# Substitutions in a minibinder against an SRPBCC family protein

The target is an SRPBCC family protein from Roseobacteraceae, or possibly one domain of it.

Target sequence: MTIIAKVSATAISLLSATTAWAADYKVKRSLELQSSPTRAWHTIGDFCDIDDWHPKVSGCSLKVMDGSLVRVLTLEGGDEVTQKRIAQEAGLSYTYKTVRSSSPVENHTATLSVEPLGKPLIEWSANFSSDDPAMEQVIVDEIEAGLAAIDLLLAASGSR

Starting binder, 80 residues: NEERILATLGSDKLKRVFAFLLLRLRKAMRRSKITDSRRFIAAFRRRNRDLLAMFSTAEQQAILDYFREYFEREQRRRRQ

In silico complex, binder last:
Amino acid sequence: MTIIAKVSATAISLLSATTAWAADYKVKRSLELQSSPTRAWHTIGDFCDIDDWHPKVSGCSLKVMDGSLVRVLTLEGGDEVTQKRIAQEAGLSYTYKTVRSSSPVENHTATLSVEPLGKPLIEWSANFSSDDPAMEQVIVDEIEAGLAAIDLLLAASGSR
Amino acid sequence: NEERILATLGSDKLKRVFAFLLLRLRKAMRRSKITDSRRFIAAFRRRNRDLLAMFSTAEQQAILDYFREYFEREQRRRRQ
């Protein structure tokens, strides 16, 4: 029995052994709606509704800071994330930025929206930077988990 | 137990809904002051009736019985 091991002779110079640079990321995922955009938004559109639909969010509280709506999320595991709503389109979308987090993520902004025209869908997108290349997949996984849970919730209410 | 219920569910969709209900159960247990398991499960059933309605009557009963046992075990563990 021979184990074939490919040894990559990566003679990376001292320049490649330095610290990783921060990179900018854009991520976007969507969920095709089987119900009306209005019903969908009633389920997900309040700023703390994420506490009811996202499986990794264990709590949410609202406050107003400097005239802006802010949510404080408690995540599974106990970490807190503070997010400020910076824009909204009534019945259709909200945009927020993360103002406090334990994640190595900078300049995080995100939009949750329903698209009512054409093929109706929910869209969740984020922009951020990080010097940890694993953060893109972490954020994608969080977005996909949330959309999967919304899909189940909307399917349940539609079956009544 | 959880594995037995999963084995009896007929679709991957229903298995995902069951897993989601268990997450919602754990969240409700952290927030609720109700200590009586039957009262807790009755409130949980009412709040989650749309999700539970995706299951047959027999499946719903098996799930709720498991959730009551889960609640009772967790209450004993937290009080000891």

The site has two sides. One is a largely nonpolar helical surface formed by target A149, L152, L153 and A156, followed by S157 and R160. The other includes target D51 to S58 and E76, offering acidic side chains and loop backbone. The binder engages the site through its second and third helices.

All structures and binding outcomes here are predicted rather than measured. Each mutant is compared with the working design, the best so far. Target residues are always labeled as such; the rest are the binder's.

## R24F

With R24F on the binder, predicted binding is far below that of the starting design. R24, in helix 2, hydrogen-bonds to the backbone of target D52, which a phenylalanine side chain cannot do. That loss may matter in this sequence, but the mutant has no reliable placement to inspect.

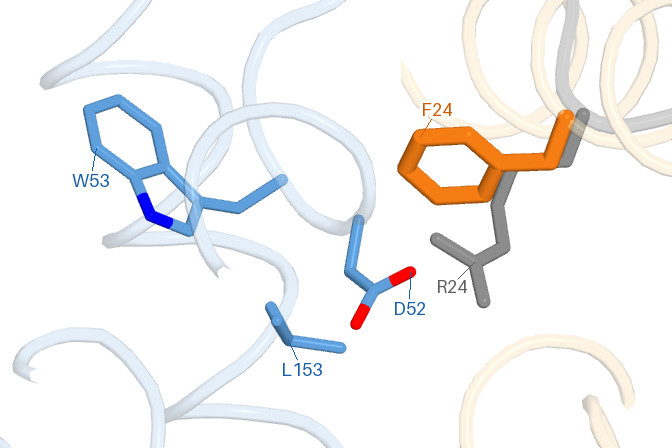
R24F near target D52, W53 and L153, with the old side chain gray, the new one orange and target residues blue. The close-ups each come from a single predicted structure, whose polar contacts are dashed; the description keeps to bonds found in a majority of the models.

## R24F/D50L

The predicted affinity conferred by R24F/D50L trails the starting design's by a wide margin. D50, in helix 3, rests against target A156 and S157 and forms a salt bridge with target R160. Leucine removes that charge, but the complex is uncertain and R24F alone is already damaging, so D50L cannot be judged separately.

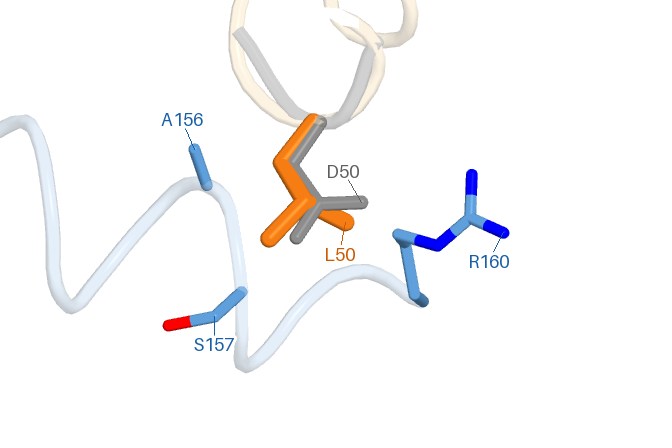
D50L, overlaid on the earlier pose, near target A156, S157 and R160.

## R31K

Following R31K, the modelled complex shows essentially unchanged binding. Lysine preserves this helix 2 position's salt bridge to target D51, suggesting that either positive side chain serves. K27 also gains a hydrogen bond to the backbone of target H54. The starting design stays.

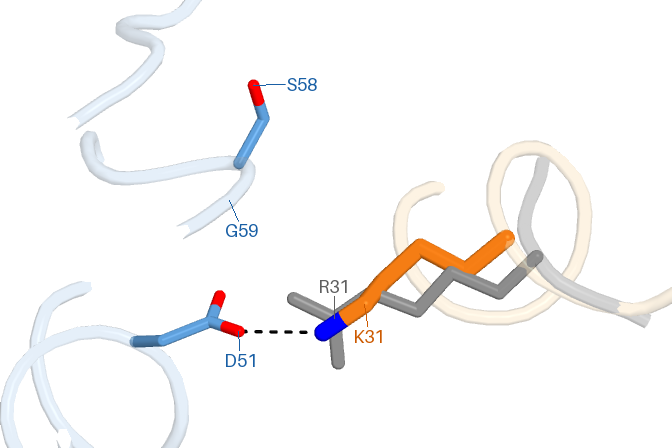
R31K near target D51, S58 and G59.

## K13E/L23V/R31K

The binder bearing K13E/L23V/R31K outperforms the starting design in prediction and becomes the working design. In helix 2, V23 settles against target P55, which leucine only grazed, while position 13 loses a marginal contact with target A155. K31 keeps the bridge to target D51; K27 loses its own and gains the backbone bond to target H54. Since R31K alone is neutral, K13E or L23V probably contributes, though neither is isolated.

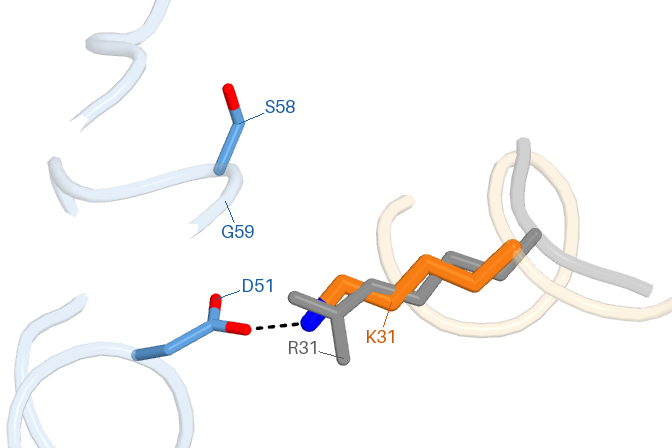
R31K in the triple mutant, near target D51, S58 and G59.

## F20L/R47K

Given F20L/R47K, predicted binding rises, and both substitutions are kept. In helix 2, F20 contacts target A149, L152 and L153, whereas the smaller leucine retains only target L152. In helix 3, K47 forms a salt bridge with target D52 where arginine had no lasting partner. Either the new charge pair or an easier fit at position 20 could account for the gain.

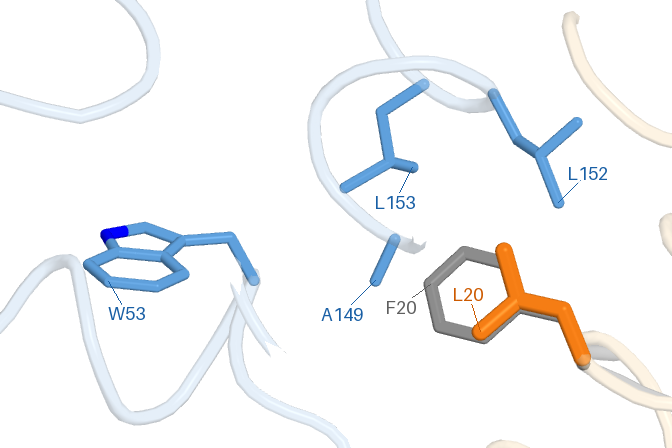
F20L near target W53, A149, L152 and L153.

## V17I/D50Y

V17I/D50Y sends predicted binding sharply down, leaving no dependable model of the complex. V17, in helix 2, lies against target L152, and D50 pairs with target R160. Both replacements add bulk and tyrosine removes a charge, so crowding or the lost pairing may be responsible.

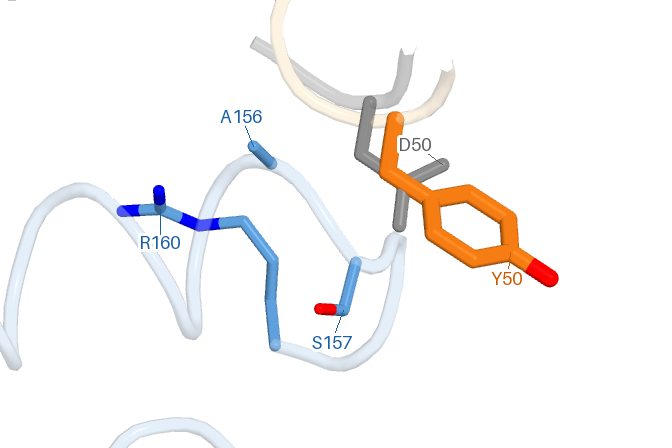
D50Y near target A156, S157 and R160.

## K27T/R30Q

The affinity expected from K27T/R30Q falls far short of the working design's. K27 reaches from helix 2 to hydrogen-bond with the backbone of target D51, H54 and V57, while R30 only brushes target S58. Threonine is probably too short to replace lysine, although the mutant's placement is uncertain and R30Q may contribute.

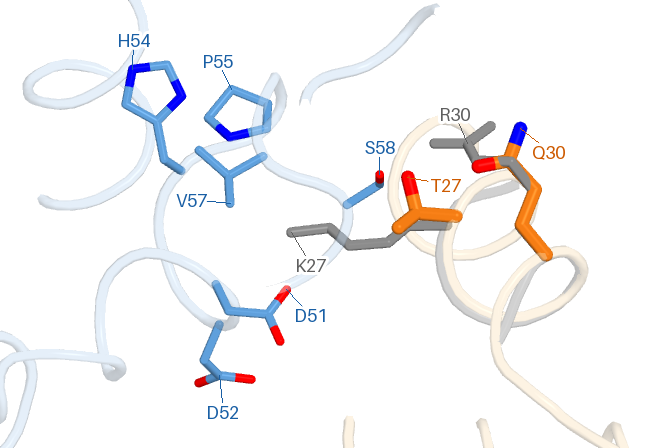
K27T/R30Q, overlaid on the earlier pose, near target D51, H54, V57 and S58.

## D50R

Following D50R, the complex shows severely impaired binding in prediction. Arginine still touches target A156 and hydrogen-bonds to the backbone of target S157, but the salt bridge to target R160 disappears. Placing a positive charge near that target arginine is plausibly unfavorable.

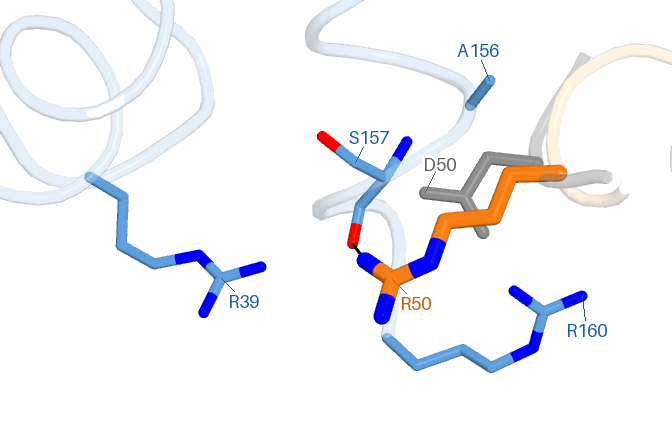
D50R near target R39, A156, S157 and R160.

## E13I/L20W

The binder bearing E13I/L20W is predicted to underperform the working design greatly. E13 only skims target L152, while L20 sits against it. Tryptophan may be too large for that space, but with paired substitutions and no trustworthy pose, the cause remains open.

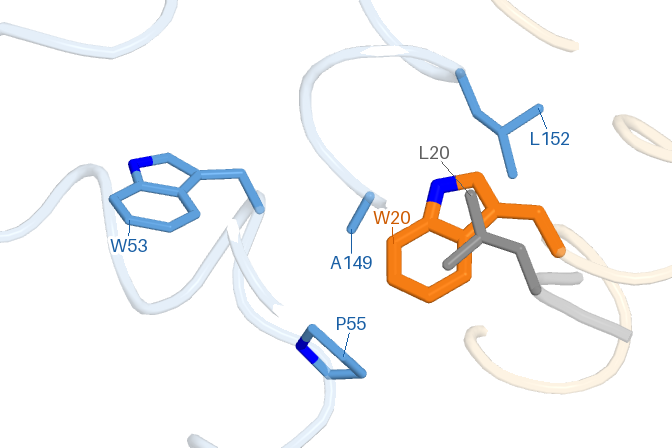
L20W near target W53, P55, A149 and L152.

## K27H

Given K27H, computed binding drops steeply, and the binder has no convincing placement. This single substitution isolates position 27. Lysine's long, flexible chain carries a charged amine well suited to the backbone carbonyls of target D51, H54 and V57. Histidine, shorter and mostly neutral, probably cannot reproduce that arrangement.

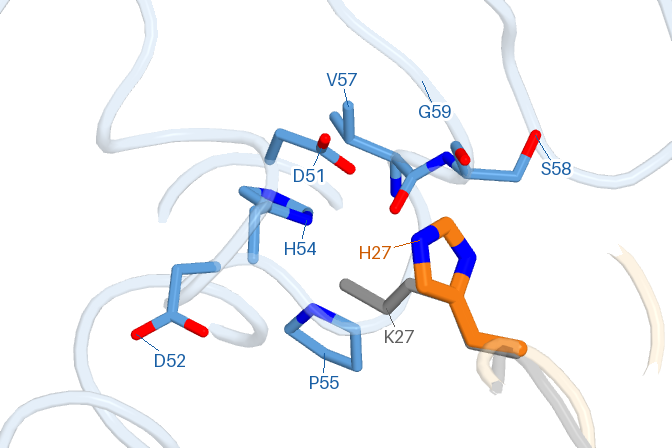
K27H, overlaid on the earlier pose, near target D51, H54, V57 and S58.

## D50Y

With D50Y alone, predicted binding is far down, so the earlier V17I/D50Y loss need not involve V17I. Tyrosine gives up the salt bridge to target R160, and its large ring may fit poorly beside target A156 and S157. The modelled complex is too uncertain to distinguish these explanations.

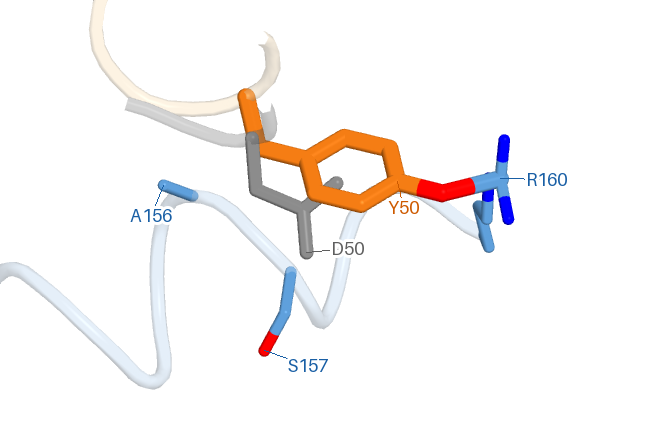
D50Y alone, near target A156, S157 and R160.

## K47R/L51F

The computed affinity conferred by K47R/L51F lags far behind the working design's, with no secure binding pose. K47R restores a residue that previously made no bridge to target D52. L51F enlarges a helix 3 side chain nestled against target L153 and A156. Either change could disturb the interface.

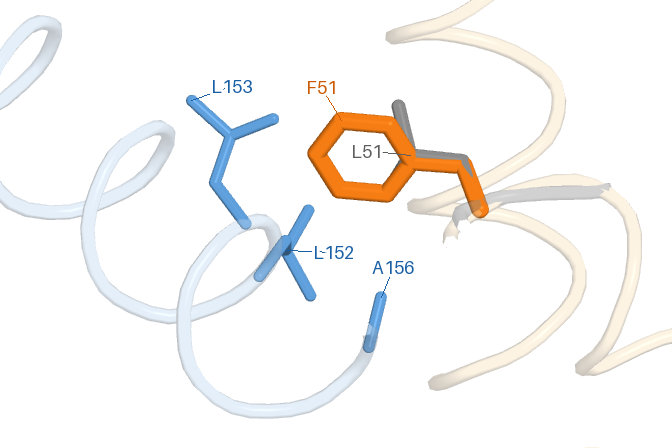
L51F, overlaid on the earlier pose, near target L152, L153 and A156.

## R24F on the current working design

Following R24F, the complex now shows improved predicted binding, and the substitution is carried forward. R24 gives up a backbone hydrogen bond and a salt bridge with target D52, and phenylalanine instead makes nonpolar contact with target L153.

The same substitution is strongly unfavorable in the starting design, so its effect depends on the changes adopted since. Perhaps the smaller L20 leaves room for the ring, or K47 makes R24's pairing with target D52 dispensable. Neither idea is tested separately.

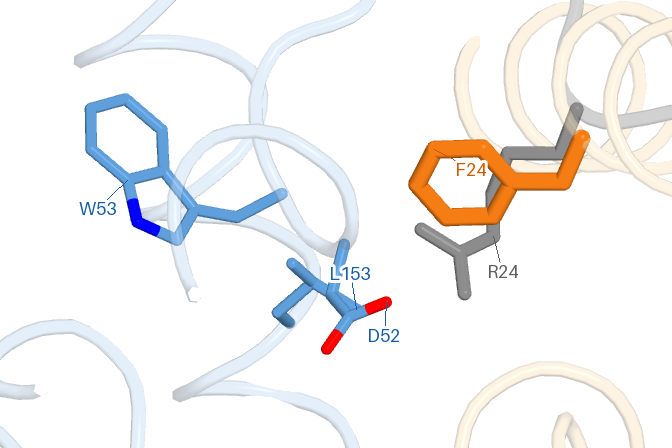
R24F near target D52, W53 and L153.

## F24M

The binder bearing F24M performs far worse than the working design in prediction. Methionine loses the contact with target L153 and only grazes target D52 and W53. Nonpolar character alone seems insufficient; the ring's broad, rigid shape probably matters.

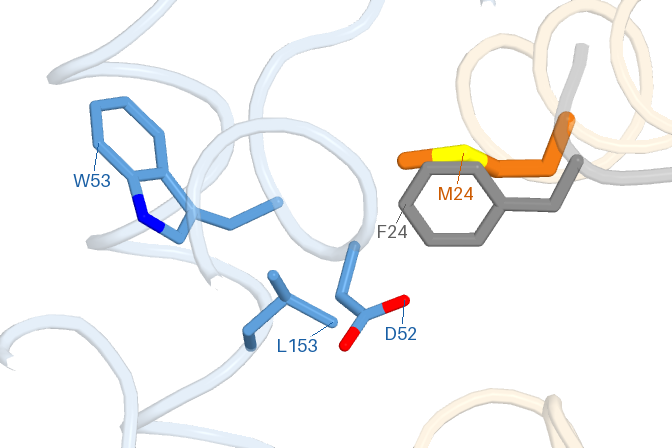
F24M near target D52, W53 and L153.

## D50L

Given D50L, predicted binding rises, and leucine joins the working design. By this stage D50 no longer bridges to target R160, so replacing it sacrifices no ion pair. Leucine keeps the contacts with target A156 and S157 and plausibly suits the alanine's methyl group better. Elsewhere, E13 gains a salt bridge with target R160, and R30 with target E76, which may also help.

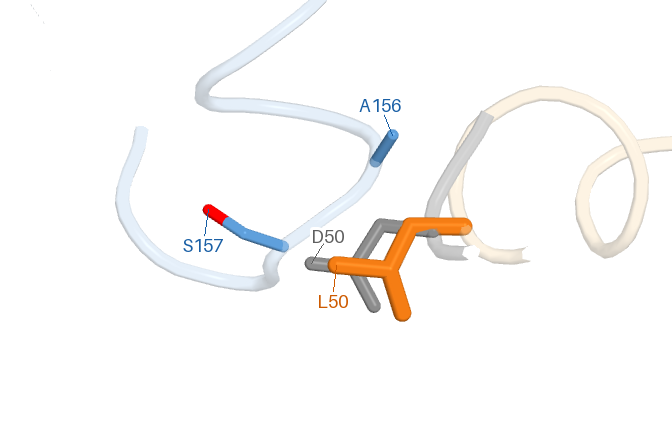
D50L near target A156 and S157.

## N1S

With N1S on the binder, predicted binding is about flat. Neither residue at this terminal loop position makes a lasting target contact, and the substitution is not kept.

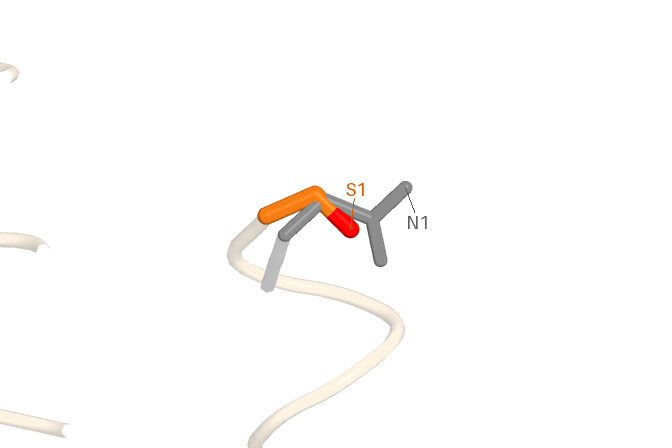
N1S, with no target residue close enough to draw.

## The final design

The best design carries K13E/F20L/L23V/R24F/R31K/R47K/D50L. It is predicted to bind far better than the start, with a confidently modelled interface.

Final sequence: NEERILATLGSDELKRVFALLLVFLRKAMRKSKITDSRRFIAAFRRKNRLLLAMFSTAEQQAILDYFREYFEREQRRRRQ

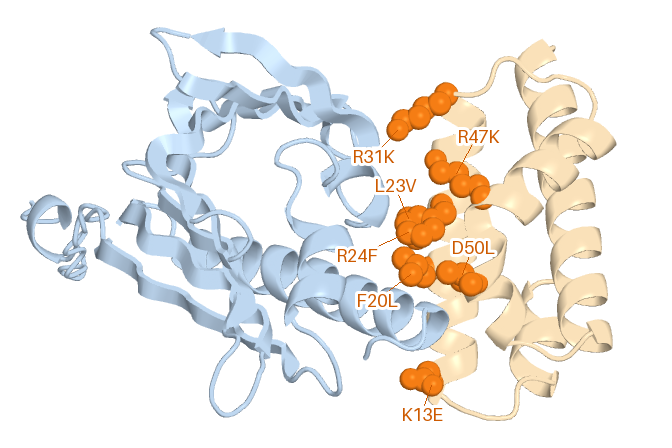
The final complex, with the target pale blue, the binder pale orange and side chains that differ from the start as orange spheres.

## What this target wants from a binder

The predictions favor a fitted nonpolar surface against the target helix. R16, V17 and L20 cover target L152, while L50, L51 and M54 gather around target A156. V23 meets target P55, and F24 rests against target W53 in the final model.

On the polar side, they favor lysine at 27 for bonding to the backbone of target D51, H54 and V57. Positive side chains at 30 and 31 pair with target E76 and D51, respectively, and E13 pairs with target R160, despite lying near the like-charged target D151. K47 is retained, although its bridge is absent from the final interface.

The predictions disfavor histidine at 27, methionine at 24, and arginine or tyrosine at 50. Threonine at 27, tryptophan at 20 and phenylalanine at 51 are suspect, though seen only in double mutants. Context matters too: F24 and L50 are favored only after other positions have changed, so a substitution rejected early can deserve another try.